# Designing a minibinder for McrC

The target is the 5-methylcytosine restriction system specificity protein McrC from Streptosporangium amethystogenes, possibly a single domain of it.

Target sequence: MDDGTAVRVNGLLVEMWRVFEDFVTSALAEAFRPHGGRSELQDRRHHLDHGRRVLLKPDLVRYVLDSGGKEVPAAVVDSKYKISANSADLYQMLAYCTALGLDRGHLVYAEGSAEPYRHLVHGAAIGITQHAIDLTLPPARLPSTVERVAGSILRNDEGR

Starting binder: QRGRLVVPDVRKGDKFTREEAARLLLAFLSFKFRGAEVTVEPKDDHVEIESEPPDEFVRFFRRN

Backbone model:
């Protein structure tokens, strides 16, 4: 007997890179919330150039208030559903940091338990840190892994 | 009441196993839809998702 609870949805497509991006950025935003500030996901308000012709699309920008009460960028994060960084990822993050006036940026990959790795950019006082989310862990542990990354981001940014 | 969703098109990426994709999907759904009971079971040519309440996440996976 058909139990009537099974549903087949035609045209349903699941792209795991979108799932990864949404999971990481949503979990980071929740992890940042107790520490103040505001996370803007899929931030489309910034351009690379003064002429506003080259739109930037960082996955998450965290904003905090400066001494005058103005909201300013404090962290920029991009997630990549792959196991290793390539130079294009670093070039993109460098552009984000430069346009946002940040000396630190963060990339989050779907890789094993590798320790975070930091790139110090030649000729610019910008550090780019690679973080990893170990997808071999039980699903119940993945949110806490993202919380650990958020803690690392907050500590790194405080070092200014 | 529980529901079962059959997802015939899951694009896991070349470097990841079907099991890794299923684990990530379960983590995401459990995180995004708190209060729902969710399981994810990979099959040969589709993924089965069970949830209570049913259909909690269908809108997220529909193409726009």
């Amino acid at each position: 007997m058909d139990d009537g609870t099974a549903v087949r949805v035609n045209g349903l497509l699941v792209e795991m890179w979108r799932v990864f991006e949404d999971f990481v950025t949503s979990a980071l935003a929740e992890a940042f919330r107790p520490h103040g500030g505001r996370s803007e996901l899929q931030d489309r308000r910034h351009h690379l150039d003064h002429g506003r012709r080259v739109l930037l699309k960082p996955d998450l920008v965290r904003y905090v208030l400066d001494s005058g009460g103005k909201e300013v960028p404090a962290a920029v994060v991009d997630s990549k559903y792959k196991i290793s960084a390539n130079s294009a990822d670093l070039y993109q993050m460098l552009a984000y940091c430069t346009a946002l006036g940040l000396d630190r940026g963060h990339l989050v990959y779907a890789e094993g338990s590798a320790e975070p790795y930091r790139h110090l950019v030649h000729g610019a006082a910008i550090g780019i840190t690679q973080h990893a989310i170990d997808l071999t862990l039980p699903p119940a542990r993945l949110p806490s892994t993202v919380e650990r990354v958020a803690g690392s981001i907050l500590r790194n940014d405080e070092g200014r | 009441q529980r529901g079962r969703l059959v997802v015939p098109d899951v694009r896991k990426g070349d470097k990841f196993t079907r099991e890794e994709a299923a684990r990530l999907l379960l983590a995401f759904l459990s995180f995004k839809f708190r209060g729902a009971e969710v399981t994810v079971e990979p099959k040969d040519d589709h993924v089965e998702i069970e949830s209570e309440p049913p259909d909690e996440f269908v809108r997220f996976f529909r193409r726009n």

All structures and binding changes here are computed predictions, unconfirmed by measurement.

## Candidate 1

How is predicted binding affected by mutating binder Arg23 to Lys, Leu25 to Gly and Val58 to Ser?

Result: Very negatively, and no reliable pose emerges. In the first helix, Arg23 hydrogen-bonded to the backbone of target Leu135, and Leu25 rested against target Val19. Second-helix Val58 only grazed target Leu12. Glycine removes packing and may loosen the helix, but the mutations' effects cannot be separated.

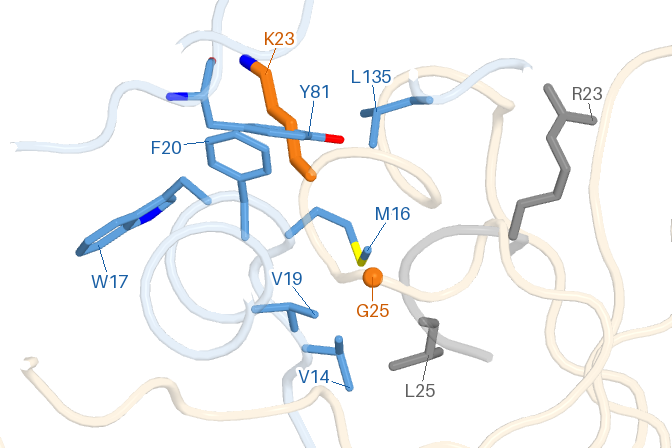
Arg23 to Lys and Leu25 to Gly overlaid on the earlier pose near target Val19 and Leu135, with old side chains gray, new ones orange and target residues blue. Only one of the repeated predictions is pictured each time, with dashes for its possible hydrogen bonds; only those that persist from model to model count as bonds in the text.

## Candidate 2

Is predicted binding preserved with Arg11 to Thr and Phe31 to Val?

Result: No, it falls sharply, and the pose is uncertain. Loop residue Arg11 formed a salt bridge with target Glu15, while Phe31 covered target helix residues including Phe23 and Ala27. The shorter replacements probably cannot supply that charge or coverage.

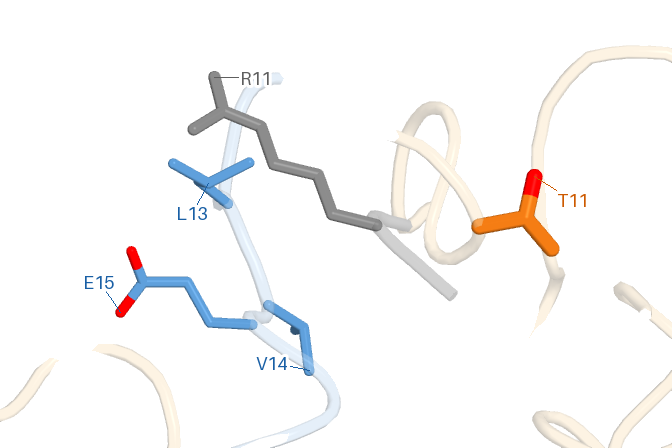
Arg11 to Thr, with target Leu13, Val14 and Glu15.

## Candidate 3

How is the computed thermodynamic favourability of binding affected by Arg4 to Lys, Leu26 to Ser and Phe28 to Ala?

Result: It goes up, and this becomes the working design. Lys4 keeps the strand's contacts with target Ala6 and Val7, and Ser26 still meets target Pro139. Ala28 retains target Phe23 but gives up Val19 and Asp22. Binder Val6 gains a backbone hydrogen bond to target Val9, so less bulk may let the binder settle differently, though no single mutation can be credited.

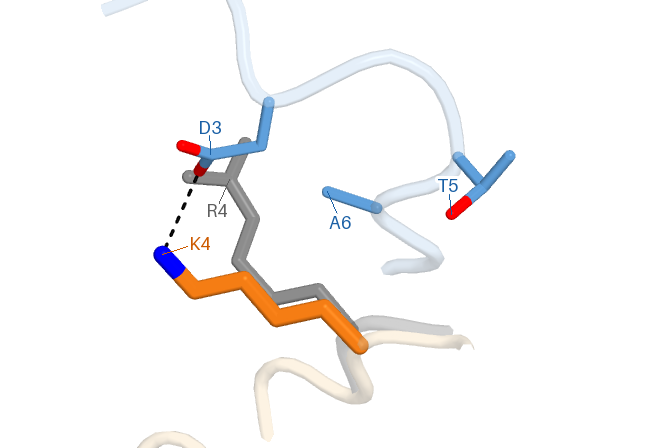
Arg4 to Lys, with target Asp3, Thr5 and Ala6.

## Candidate 4

What do Leu5 to Phe and Leu24 to Met do to predicted binding?

Result: They weaken it greatly. The pose shifts, and Phe5 only brushes target Val7 and Val9, where leucine packed. Met24 keeps target Tyr81 and Leu135 and gains Thr136, but loses Met16 and Phe20. Both replacements are hydrophobic, suggesting that shape matters too.

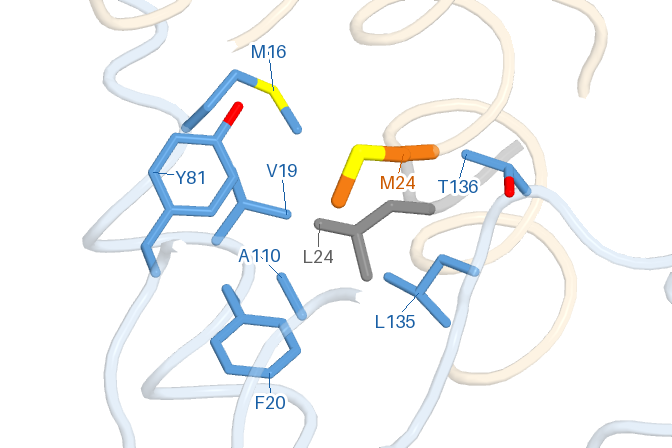
Leu24 to Met, with target Met16, Phe20, Tyr81 and Leu135.

## Candidate 5

Does the Val6 to Thr variant retain its predicted binding?

Result: No, it is reduced. This strand position keeps its backbone bond to target Val7 but loses the one to Val9, along with its packing against Arg8. Threonine has valine's shape, so its polar hydroxyl is the likely problem.

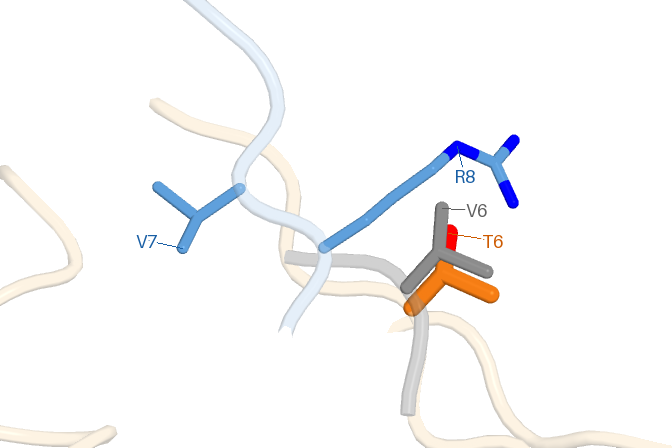
Val6 to Thr, with target Val7 and Arg8.

## Candidate 6

How does the computed favourability of binding respond to Phe61 to Leu?

Result: It rises, and the mutation joins the working design. Leu61, in the second helix, touches target Leu12 and Val14 just as phenylalanine did, and binder Arg62 now reaches Leu12. A smaller hydrophobic side chain may fit this patch more comfortably.

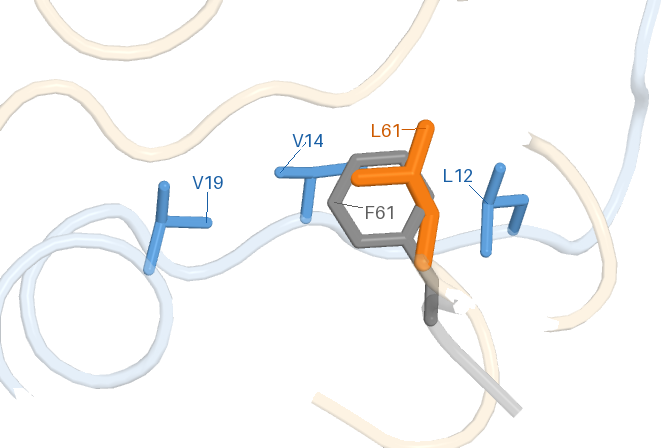
Phe61 to Leu, with target Leu12, Val14 and Val19.

## Candidate 7

How is predicted binding affected by Val7 to Ile and Arg34 to Pro?

Result: Positively, and both are carried forward. Binder Val7 had only glancing contact with target Leu12 and Val14, whereas Ile7 sits against Val9 and Leu12. Loop position 34 has no lasting contact before or after. Isoleucine's extra carbon is a plausible cause, but it is not tested alone.

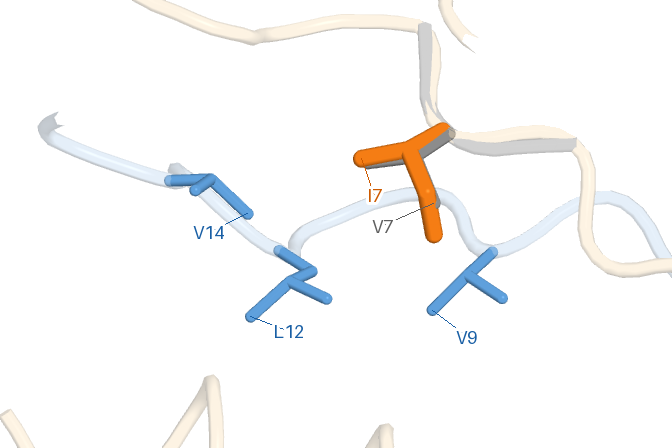
Val7 to Ile, with target Val9, Leu12 and Val14.

## Candidate 8

Is predicted binding preserved in the Glu20 to Ser variant?

Result: Yes, essentially, and the working design keeps Glu20. Glutamate lay against target Leu135, which serine scarcely reaches. That first-helix contact appears to contribute little.

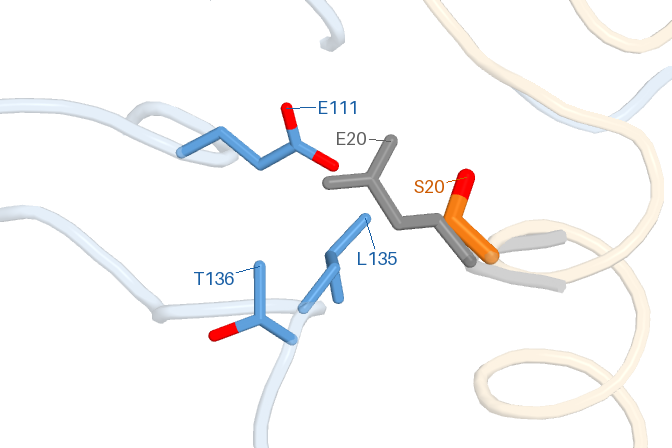
Glu20 to Ser, with target Glu111, Leu135 and Thr136.

## Candidate 9

What happens to the computed favourability of binding with Arg23 to Val, Leu25 to Ser and Asn64 to Ser?

Result: It drops steeply. Val23 finds hydrophobic contacts with target Leu135, Pro139 and Leu142 but cannot make arginine's hydrogen bond. Ser25 leaves target Val19, and Ser64 loses the backbone hydrogen bond with target Arg18. The pose shifts, and the binder's strand loses contacts too, so the cause may be shared.

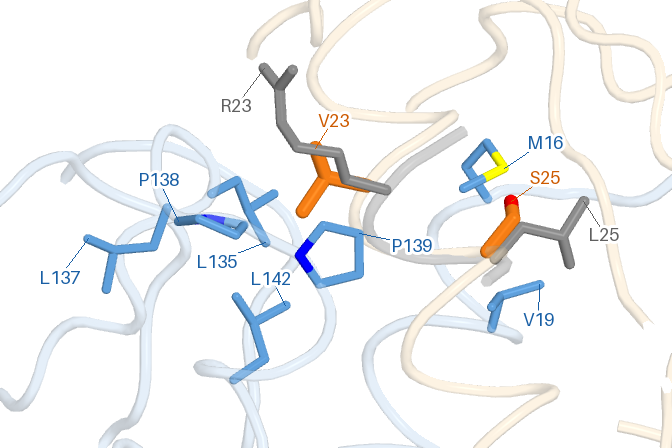
Arg23 to Val and Leu25 to Ser, with target Val19, Leu135 and Pro139.

## Candidate 10

How do Lys12 to Asp, Phe16 to Trp and Leu24 to Arg affect predicted binding?

Result: Very negatively, with no dependable pose. Lys12 made a backbone hydrogen bond to target Tyr81, while Phe16 and Leu24 both nestled against target Tyr81 and Leu135. Tryptophan may crowd this largely hydrophobic site, and burying arginine's charge there would probably be costly.

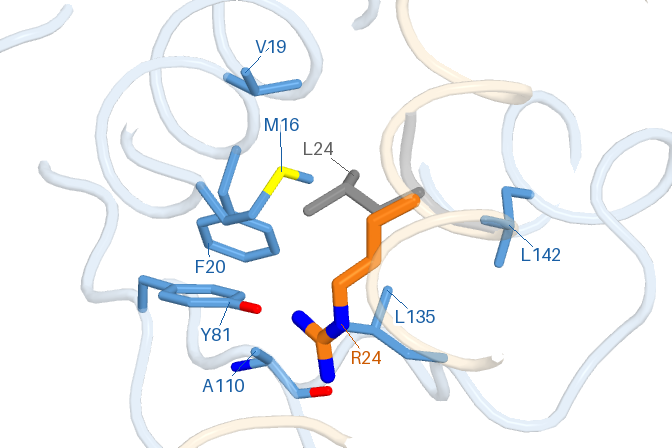
Leu24 to Arg overlaid on the earlier pose, with target Met16, Phe20, Tyr81 and Leu135.

## Candidate 11

Does predicted binding hold up with Leu5 to Ile and Glu20 to Lys?

Result: No, it is much reduced. Lys20 gains a salt bridge to target Glu111, but Ile5 nearly loses target Val9, and binder Val6 loses its backbone bond to target Val7. Since position 20 tolerated serine, the disturbed strand is the likelier cause.

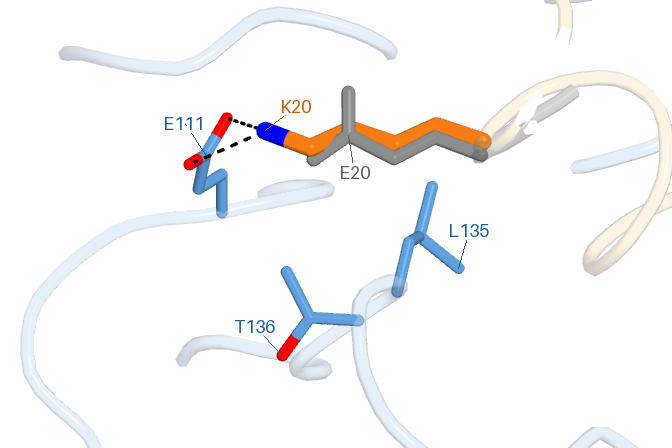
Glu20 to Lys, with target Glu111, Leu135 and Thr136.

## Candidate 12

How is the computed thermodynamic favourability of binding affected by Pro8 to Thr?

Result: It goes far down. Pro8, just past the strand, lay against target Arg8 and Val9, while threonine meets Gly11 instead. Binder Val6 again loses its bond to target Val7. Proline's rigid ring probably helps hold the strand in place.

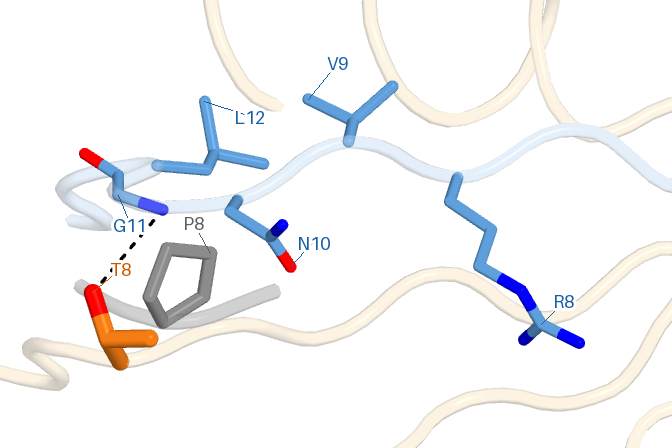
Pro8 to Thr, with target Arg8, Val9 and Gly11.

## Candidate 13

What is the predicted effect on binding of Lys12 to Phe and Leu25 to Thr?

Result: Strongly negative. Phe12 reaches target Met16 but loses the hydrogen bond to Tyr81. Thr25 gives up target Val19 and only skims Met16. Every small replacement for Leu25 has accompanied a large loss, suggesting that its hydrophobic bulk matters, though none was tested alone.

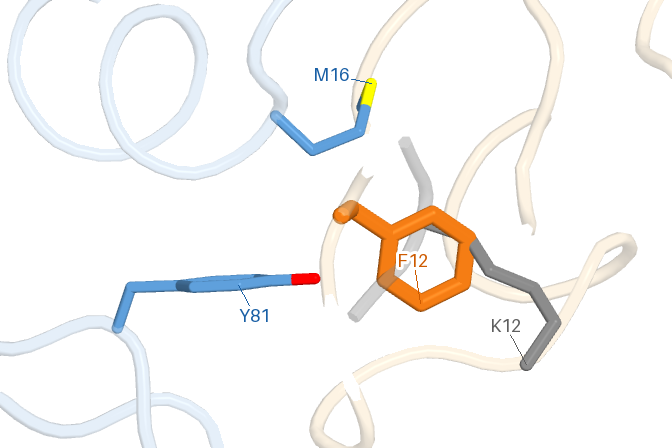
Lys12 to Phe, with target Met16 and Tyr81.

## Candidate 14

Is predicted binding preserved with Lys15 to Glu and Asn64 to Leu?

Result: Preserved and improved, so both enter the working design. Binder Glu15 keeps the loop's contact with target Ile83, adds a hydrogen bond to its backbone and meets Lys82, whose charge may suit glutamate. Terminal Leu64 retains the backbone bond with target Arg18 and adds packing against Arg18, Val19 and Asp22. Either mutation could supply the gain.

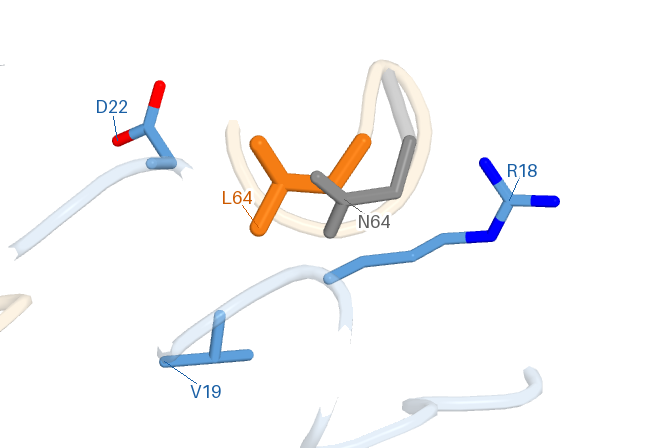
Asn64 to Leu, with target Arg18, Val19 and Asp22.

## Candidate 15

How does the computed favourability of binding change with Glu20 to Thr, Ala28 to Ser and Val58 to Thr?

Result: It is essentially unaffected, and the working design stands. The three positions still touch target Leu135, Phe23 and Val9, respectively. Thr20 removes a negative charge near target Glu111, but some packing is lost elsewhere, so the effects may cancel.

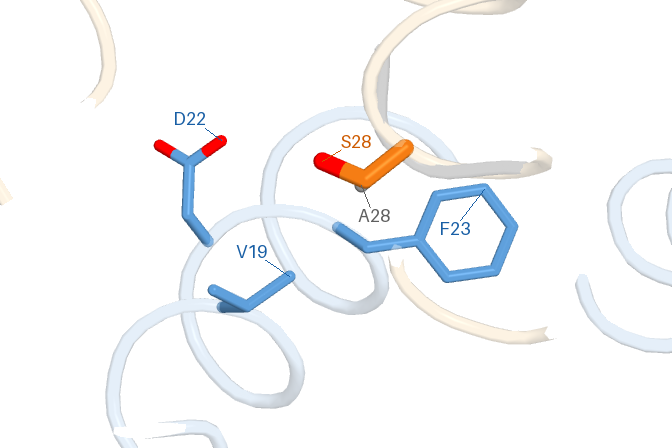
Ala28 to Ser, with target Val19, Asp22 and Phe23.

## Candidate 16

How is predicted binding affected by Asp9 to Pro?

Result: Very negatively. Loop residue Asp9 touched target Leu13 and paired backbones with Val14, while Pro9 holds no lasting contact. Binder Val6 swaps its bonds to target Val7 and Val9 for one to Leu12. Proline lacks a backbone amide hydrogen, which probably disrupts the pairing.

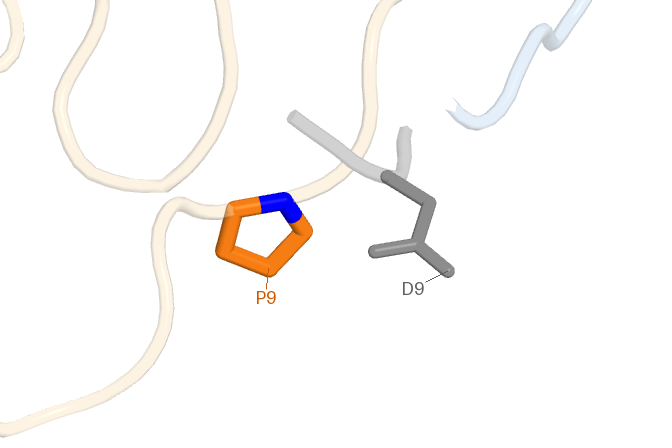
Asp9 to Pro, with the old binder overlaid on the new pose and no target residue near enough to draw.

## The final design

Candidate 14 is the best overall, with a confidently modelled interface and far better predicted binding than the start. It carries the mutations from candidates 3, 6, 7 and 14.

Final binder: QRGKLVIPDVRKGDEFTREEAARLLSAALSFKFPGAEVTVEPKDDHVEIESEPPDEFVRFLRRL

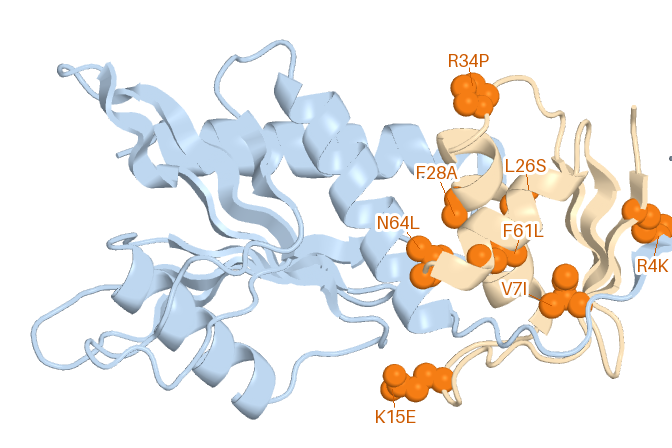
The final complex, with the target pale blue, the binder pale orange and side chains that differ from the start as orange spheres.

## What the predictions favor

The predictions favor a binder whose residues 4 to 11 run along the target, pairing backbones with its Val7, Val9, Val14 and Met16. Binder Val6, Pro8 and a non-proline residue at 9 each appear important, and Leu5 and Ile7 supply hydrophobic packing.

Binder Phe16, Leu24, Leu25 and Phe31 cover the hydrophobic surface formed by target Met16, Val19, Phe20, Phe23, Tyr81 and Leu135, with Arg23 hydrogen-bonding at its edge. Leucine suits position 61. Small residues at 26 and 28, glutamate at 15 and leucine at 64 all appear in improved candidates, although evidence for these positions comes from combined mutations. Position 20 tolerates small polar residues.

The predictions argue against disturbing the backbone pairing, shrinking Leu25, placing charge at 24, or assuming that one hydrophobic shape can stand in for another.